# Nanobody variants against YdaS from Herbaspirillum

The target is the DNA-binding transcriptional regulator YdaS (Cro superfamily) from Herbaspirillum.

Target sequence: MTLLQFLNSLSPESRARLAVHCETSFEYLRQIGYGNRPCSPKIAVCIERESGGIITRKSLFPNDWEKVWPELAVEELSSRSELG

Starting nanobody, numbered sequentially rather than by an antibody scheme: QVQLVESGGGSVQAGGSLRLSCAASGTTSGINVLGWFRQAPGKEREGVAALLITYELTYYADSVKGRFTVSLDNAKNTVYLQMNSLKPEDTALYYCAARLYRSGYGLFSPRGWYWGQGTQVTVSA

Predicted structure:
Amino acid sequence: MTLLQFLNSLSPESRARLAVHCETSFEYLRQIGYGNRPCSPKIAVCIERESGGIITRKSLFPNDWEKVWPELAVEELSSRSELG
Amino acid sequence: QVQLVESGGGSVQAGGSLRLSCAASGTTSGINVLGWFRQAPGKEREGVAALLITYELTYYADSVKGRFTVSLDNAKNTVYLQMNSLKPEDTALYYCAARLYRSGYGLFSPRGWYWGQGTQVTVSA
Repeated sequence: MTLLQFLNSLSPESRARLAVHCETSFEYLRQIGYGNRPCSPKIAVCIERESGGIITRKSLFPNDWEKVWPELAVEELSSRSELG
Repeated sequence: QVQLVESGGGSVQAGGSLRLSCAASGTTSGINVLGWFRQAPGKEREGVAALLITYELTYYADSVKGRFTVSLDNAKNTVYLQMNSLKPEDTALYYCAARLYRSGYGLFSPRGWYWGQGTQVTVSA
């Protein structure tokens, strides 16, 4: 699921709530989805949390997430070790 | 501490219907997703359906779209899975699942969920 698909699935009330929770406008979120505006780390974390993980911060930062959130790479290693 | 108790599993002929229930109890603050996973013998646990509570959105695995419906009764803290047009390949142990606000995991990743005990669904040809 893309960010635009997620945003388009929201009711008008839910769109307003998401914008407030992420401390931005809903239109700015749509512009991120179109690729017209950059996604900040703060907004990426908010989108991941609010979407229940259907949109992940890694998907919003596909090339840079390890540099921005090195702890996520470490957590993946720890989880693999606990399973292995 | 959240506790999840599933019920409603059983045996049914192909084409039949079942409704699973999951009562959530204990400390439920911070739960943002309720859902259902299933595990067939010899297979990995897979996501079936999820309900994003704040936004009242539902998500489904492609294999169950149009046949299964997830819903929530807030008054009873109970999530349901209505399963229609059941097929033998739907045979599995079905787990209710709850996720708190956690980072790093996709929606249907098996990591980061609290699990119920599972309820068996068997669909005969």

All structures and binding effects described here are computational predictions, and none comes from an experiment.

## CDR2 positions 55 and 52

The first variant changes the binder's tyrosine 55 to methionine, and predicted binding is weaker than for the starting design. Tyr55 lies against target Leu10, Ser14, Arg17, Leu18 and Glu50, and hydrogen bonds to His21 and Glu50. Methionine reaches the same patch and adds a backbone hydrogen bond to Ser14, but gives up the tyrosine's bonds, and a few contacts elsewhere also lapse. The site appears to reward a polar tip as well as hydrophobic bulk. The starting design remains the current lead.

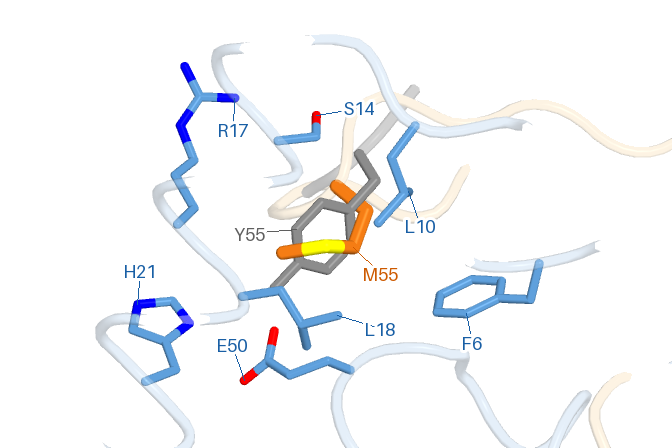
Tyrosine 55 to methionine near target Arg17, His21 and Glu50, with the old side chain in gray, the new one in orange and target residues in blue. Here and below, any dashes link polar atoms that lie close in one sampled model; the text counts only contacts that most of the models share.

Mutating leucine 52 to arginine also gives a negative predicted effect. The leucine rests on target Phe6, Glu50 and Ser51, whereas arginine engages only Glu50, through a salt bridge and a hydrogen bond to its backbone. The binder's Tyr55 also loses contact with target Leu18. The new charge pair may not repay the cost of fitting a long, charged side chain here.

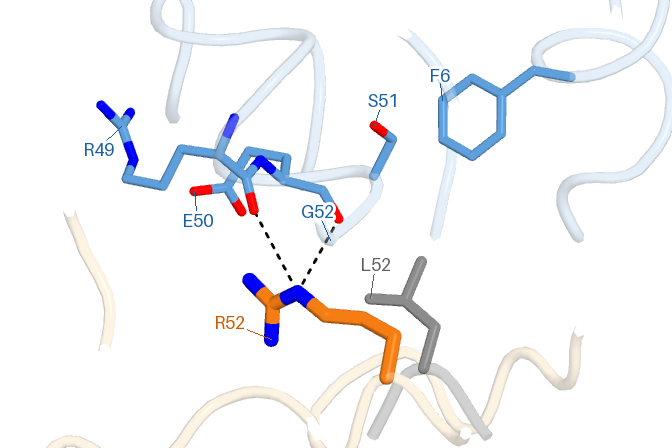
Leucine 52 to arginine beside target Phe6, Glu50 and Ser51.

## CDR3 and the tyrosines of CDR2

With glycine 104 changed to glutamine, the variant scores level with the current lead and is not kept. The glycine's backbone hydrogen bond to target Glu48 disappears, and glutamine only grazes Glu48 and Arg57. The position evidently has room for a side chain, although this polar one finds no firm partner.

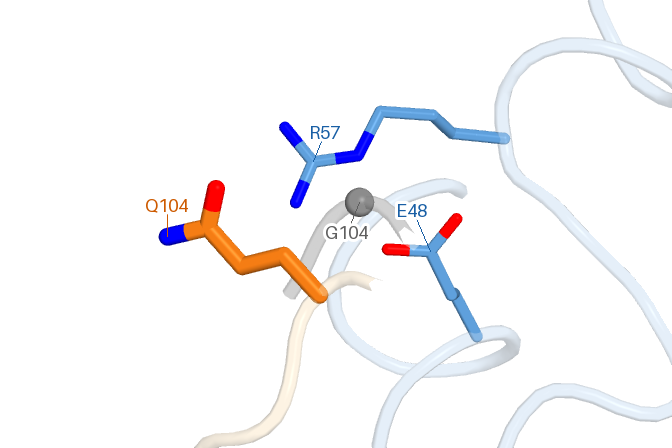
Glycine 104 to glutamine near target Glu48 and Arg57, with the old binder laid onto the new pose.

The combination of tyrosine 55 to arginine and tyrosine 59 to tryptophan is expected to be a far weaker binder. In the current lead, Tyr55 fills the patch around target Leu18 and Glu50, while Tyr59 lies against target Met1 and Ile54. The variant cannot be placed reliably on the target, so its contacts are unknown. A positive charge near target Arg17 could be unfavorable, as could a larger ring at 59, but the two effects cannot be separated.

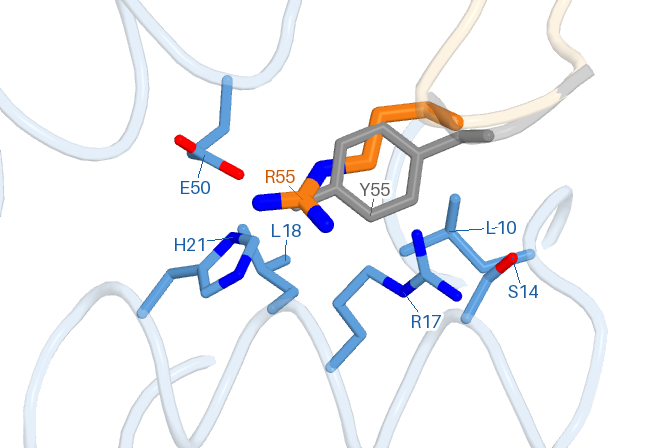
Tyrosine 55 to arginine, laid onto the earlier design's pose, among target Arg17, Leu18, His21 and Glu50.

Pairing tyrosine 101 to asparagine with glycine 104 to threonine leaves predicted binding about the same. Asparagine keeps the tyrosine's contact with target Arg49. Threonine loses the backbone bond to target Glu48 and merely brushes Glu48, Arg57, Leu72 and Glu75. At this stage the ring at 101 seems to contribute little that a smaller residue cannot, and the current lead stands.

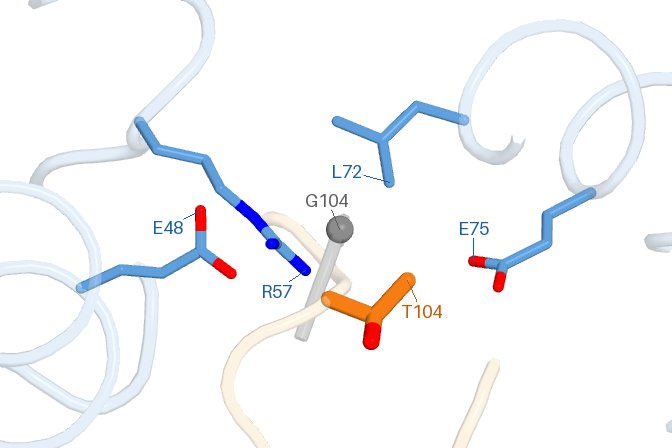
Glycine 104 to threonine near target Glu48, Arg57, Leu72 and Glu75.

A variant carrying tyrosine 55 to glutamine and leucine 107 to aspartate scores far below the current lead. The binder's Leu107 normally covers target Ile54 and forms a backbone-to-backbone hydrogen bond with Gly53. No dependable binding mode emerges for this variant. Removing the ring at 55 and placing a charge against a hydrophobic isoleucine are both plausible causes, and neither is isolated.

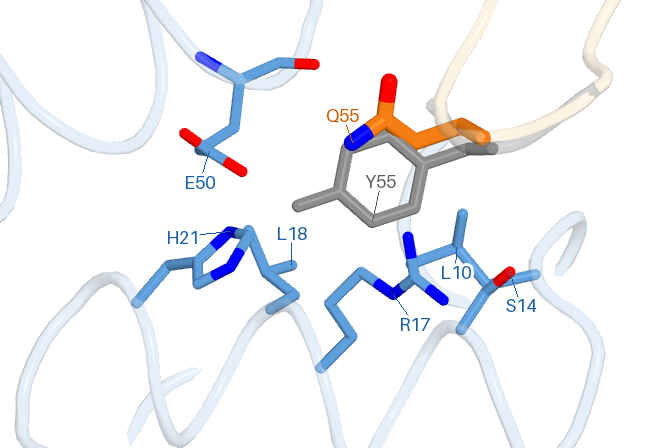
Tyrosine 55 to glutamine, laid onto the earlier design's pose, among target Leu10, Arg17, His21 and Glu50.

## The CDR3 loop along target Glu48 to Arg57

Changing glycine 106 to proline makes predicted binding stronger, and this variant becomes the current lead. Glycine only skims target Gly53 and Thr56, whereas the proline ring settles against Thr56. The binder's Tyr101 also gains packing and a hydrogen bond with target Glu50, while its Val33 loses its hold on target Gly52. Proline restricts the backbone, so it may hold the loop in a suitable shape as well as adding contact surface.

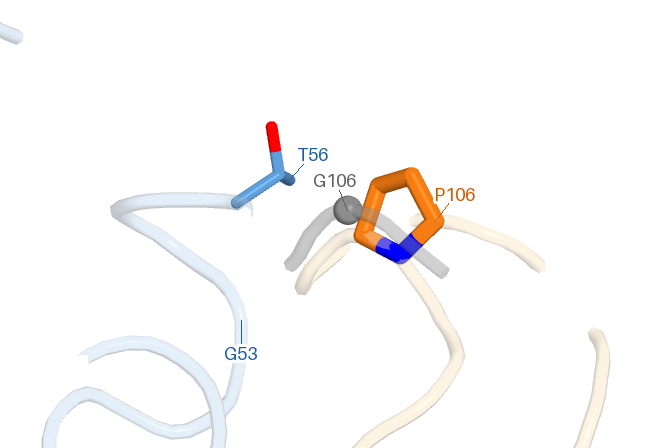
Glycine 106 to proline beside target Gly53 and Thr56.

On this background, tyrosine 101 to asparagine has a negative predicted effect. Tyr101 now lies against target Arg49 and Glu50 and hydrogen bonds to both, and the shorter asparagine retains only the packing with Arg49. The same mutation was tolerated earlier alongside Thr104, when the tyrosine made fewer contacts. Its cost therefore seems to depend on how the rest of the loop presents the ring.

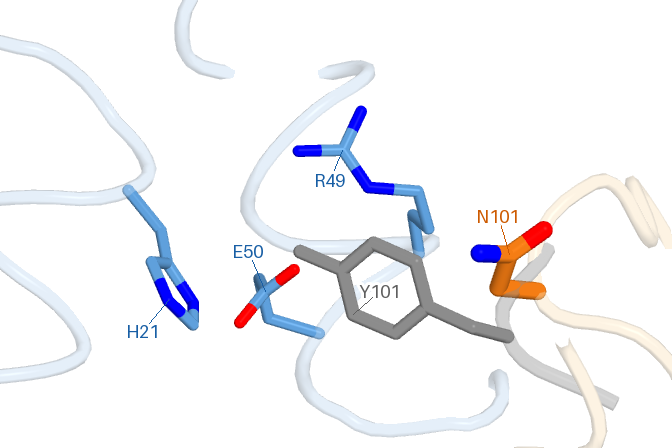
Tyrosine 101 to asparagine near target His21, Arg49 and Glu50.

Serine 103 to valine together with tyrosine 105 to glycine is expected to give a weaker binder. The serine's faint contact with target Arg49 is lost. Tyr105 only grazes target Glu48, Gly52 and Gly53, and the glycine replacing it actually gains a backbone hydrogen bond to Glu48. These contacts do not explain the decline, though added loop flexibility might.

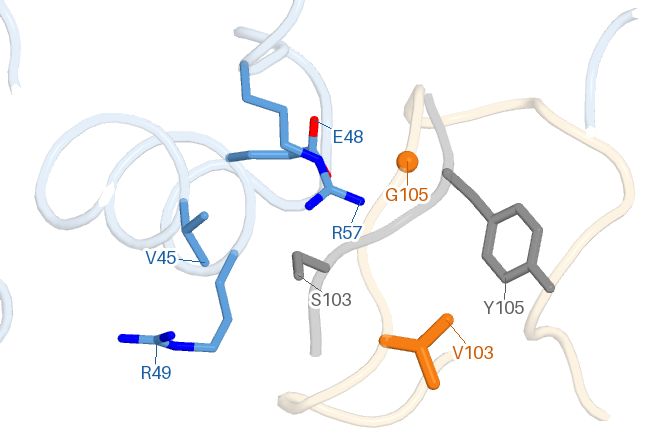
Tyrosine 105 to glycine and serine 103 to valine near target Val45, Glu48, Arg49 and Arg57.

The predicted effect of tyrosine 59 to lysine with glycine 104 to isoleucine is neutral, and the pair is not kept. Lysine gives up the tyrosine's contact with target Ile54 and scarcely reaches Met1. Isoleucine, however, sits against target Glu48 and Arg49, in a region where glycine makes only marginal contact. A loss at 59 may be offsetting a gain at 104.

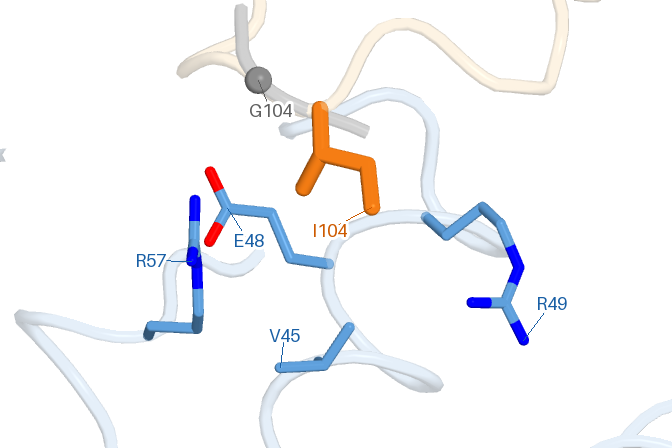
Glycine 104 to isoleucine near target Val45, Glu48, Arg49 and Arg57.

The variant with arginine 102 to glycine and glycine 104 to leucine scores above the current lead and replaces it. Position 102 is only in glancing contact with target Arg49, before and after. Leucine nestles among target Val45, Glu48, Arg49 and Arg57, whose charged side chains have aliphatic stems that can pack with a hydrophobic group. The binder's Tyr105 gains a backbone hydrogen bond to target Glu48, while its Asn32 loses one to the backbone of target Arg49. The leucine is the more visible change, but removing a positive charge near Arg49 could also help, so the credit belongs to the pair.

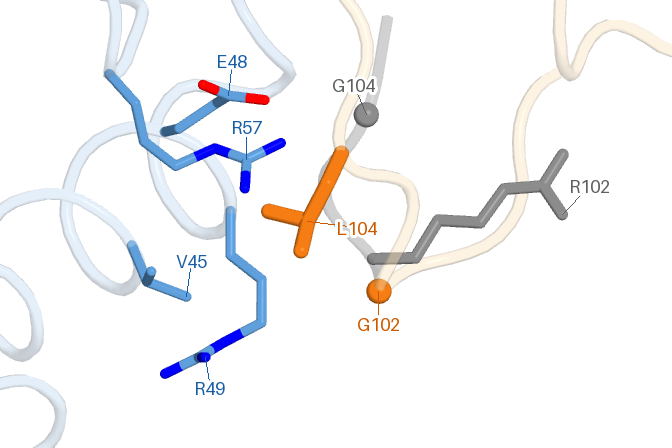
Glycine 104 to leucine and arginine 102 to glycine beside target Val45, Glu48, Arg49 and Arg57.

## Positions around target Arg17 and Glu48 to Gly52

Predicted binding holds steady with leucine 52 to asparagine and threonine 54 to leucine, so the current lead is unchanged. Asparagine trades the leucine's packing with target Phe6 and Ser51 for a hydrogen bond to the backbone of Glu50. Leu54 keeps the threonine's contact with target Arg17 and adds a backbone hydrogen bond to it. Losing Phe6 is thus tolerable here, which suggests that arginine at 52 suffered from its size or charge.

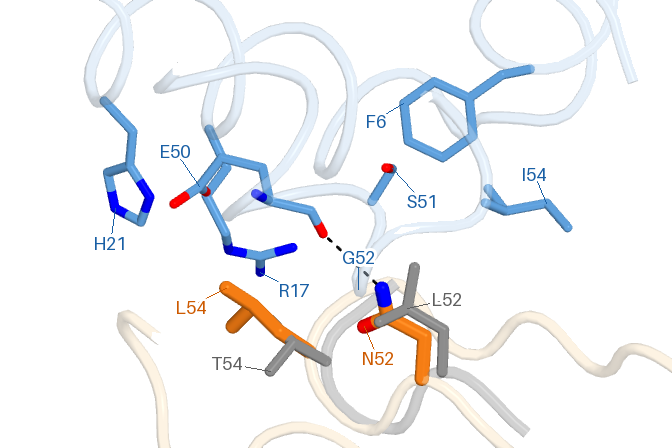
Leucine 52 to asparagine and threonine 54 to leucine near target Phe6, Arg17, Glu50 and Ser51.

Asparagine 32 to leucine, in CDR1, combined with serine 109 to glutamine gives weaker predicted binding. Both residues at 32 lie at the fringe of target Arg49, Glu50 and Gly52, and glutamine loses the serine's slight contact with target Ser79. The binder's Arg99 even gains a hydrogen bond to the backbone of target Gly52. The contacts offer no clear reason for the result.

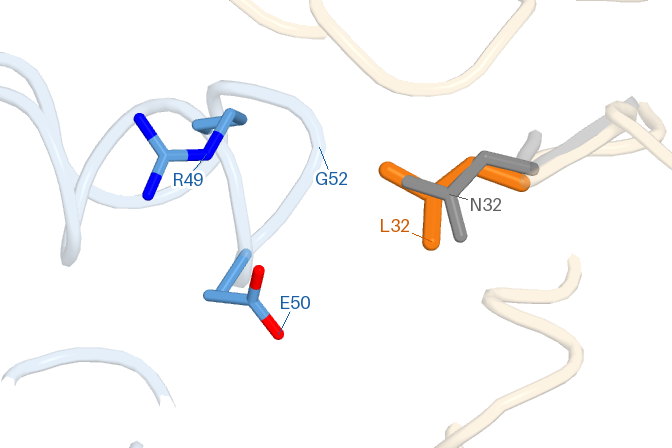
Asparagine 32 to leucine near target Arg49, Glu50 and Gly52.

Alone, threonine 54 to leucine scores about the same as the current lead and is not adopted. It again preserves the packing with target Arg17 and adds the backbone hydrogen bond, without any evident benefit. This also implies that Asn52 was close to neutral in the earlier pair.

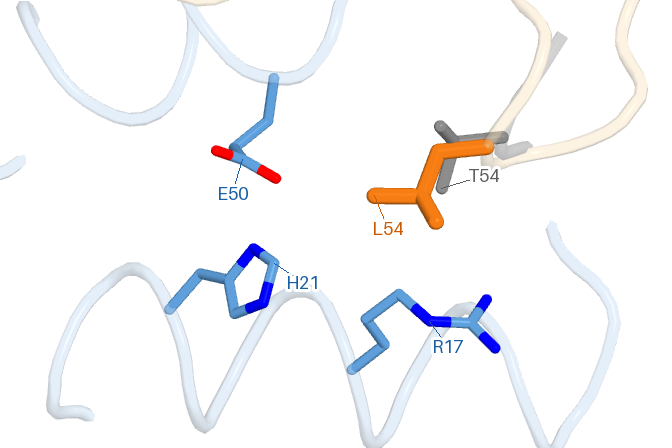
Threonine 54 to leucine near target Arg17, His21 and Glu50.

Tyrosine 105 to glycine, without a second mutation, is expected to make a weaker binder. The backbone hydrogen bond to target Glu48 survives, and the binder's Tyr101 gains a bond to target His21. With no lost contact to account for it, the decline may reflect a floppier loop. The earlier variant containing this glycine points the same way.

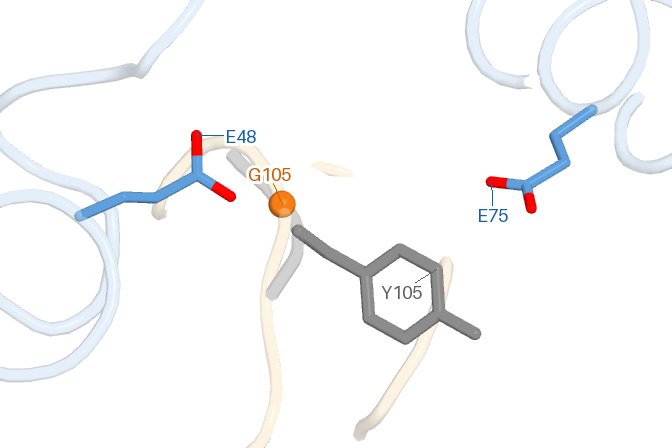
Tyrosine 105 to glycine near target Glu48 and Glu75.

Combining valine 33 to isoleucine with threonine 54 to leucine has no clear predicted effect. The longer isoleucine turns a marginal contact with target Gly52 into proper packing, and Leu54 meets target Arg17 as before. These small additions appear to matter little, and neither is carried forward.

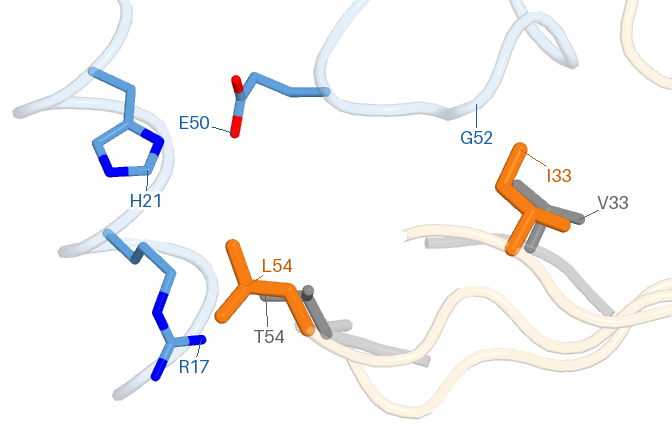
Threonine 54 to leucine and valine 33 to isoleucine near target Arg17, His21, Glu50 and Gly52.

## CDR3 positions 105 to 111 and CDR2 position 57

Predicted binding is far weaker for proline 106 to isoleucine with arginine 111 to tryptophan. In the current lead, Pro106 rests on target Thr56, and Arg111 lies along target Glu75 and hydrogen bonds to its backbone. Neither replacement keeps a stable contact, and the binder shifts. Its Leu104 leaves target Glu48 and Arg49 and its Tyr105 loses the bond to Glu48, which renewed CDR1 contacts do not make up for. Either mutation could be responsible for disturbing the loop.

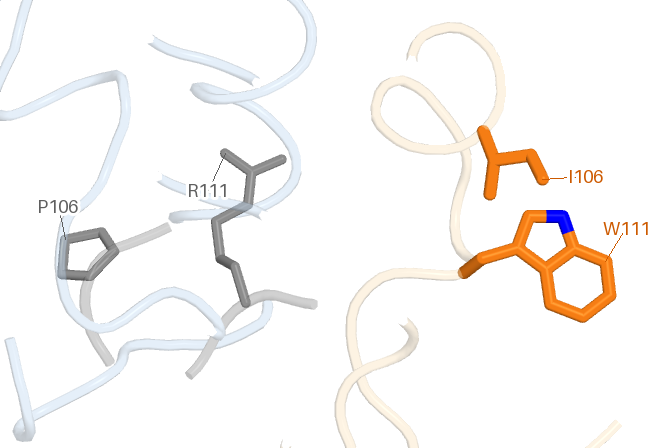
Arginine 111 to tryptophan and proline 106 to isoleucine, with the old binder laid onto the new pose and no target residue near enough to draw.

Leucine 57 to isoleucine plus tyrosine 105 to asparagine scores on a par with the current lead, which is retained. Isoleucine stays against target Phe6 and Leu10 but loses Ser9, so the hydrophobic part of the contact is preserved. Asparagine maintains the backbone bond to target Glu48, suggesting that position 105 does not need an aromatic ring.

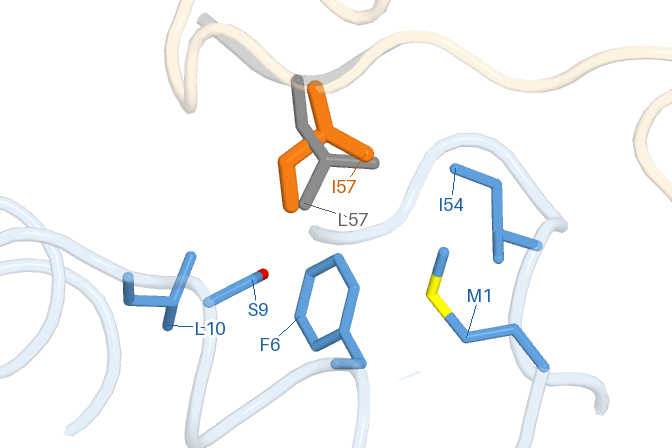
Leucine 57 to isoleucine near target Phe6, Ser9 and Leu10.

With tyrosine 105 to phenylalanine and proline 110 to aspartate, predicted binding is essentially unchanged, and neither mutation is kept. Phenylalanine also preserves the backbone bond to target Glu48, while aspartate loses the proline's contact with target Leu83. Both the hydroxyl at 105 and this peripheral contact appear dispensable.

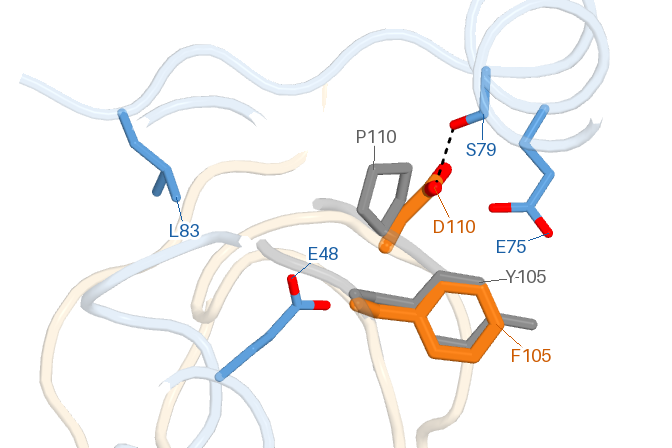
Tyrosine 105 to phenylalanine and proline 110 to aspartate near target Glu48, Glu75, Ser79 and Leu83.

## The complete interface

The best design carries glycine 106 to proline, arginine 102 to glycine and glycine 104 to leucine, all in CDR3. It is expected to be a much stronger binder than the starting nanobody, and its interface is modelled with confidence.

Final sequence: QVQLVESGGGSVQAGGSLRLSCAASGTTSGINVLGWFRQAPGKEREGVAALLITYELTYYADSVKGRFTVSLDNAKNTVYLQMNSLKPEDTALYYCAARLYGSLYPLFSPRGWYWGQGTQVTVSA

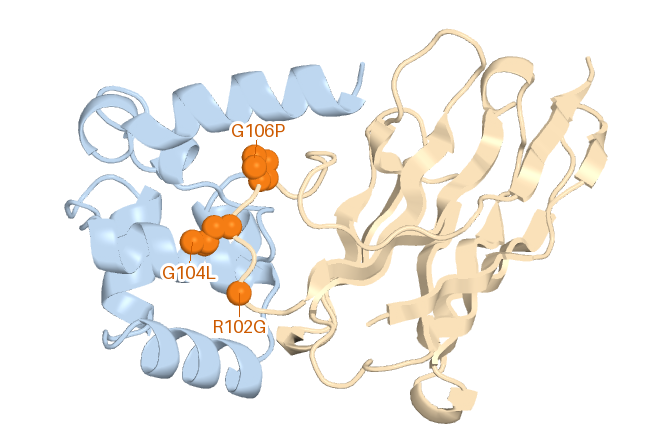
The final complex, with the target in pale blue, the binder in pale orange and side chains that differ from the start as orange spheres.

In CDR2, the predictions favor tyrosine at 55, where a ring covers target Leu10, Arg17 and Leu18 and a polar tip can reach Glu50. Leucine or isoleucine at 57 suits target Phe6 and Leu10, and Tyr59 covers Met1 and Ile54. Position 52 accepts leucine or asparagine, and 54 accepts threonine or leucine.

In CDR3, they favor Tyr101 against target Arg49 and Glu50, and leucine at 104, paired with Gly102, among target Val45, Glu48, Arg49 and Arg57. Proline at 106 meets target Thr56 and probably steadies the loop. Position 105 binds target Glu48 through its backbone and tolerates tyrosine, phenylalanine or asparagine. Leu107 against target Ile54 and Arg111 against Glu75 are best retained, although each was changed only in a pair.

The predictions argue against replacing Tyr55, placing arginine at 52, shortening Tyr101 once Pro106 is present, putting glycine at 105, or changing Pro106 and Arg111 together. Overall they favor close packing from a well-supported CDR3, and an extra hydrogen bond or salt bridge is not by itself a sign of stronger predicted binding.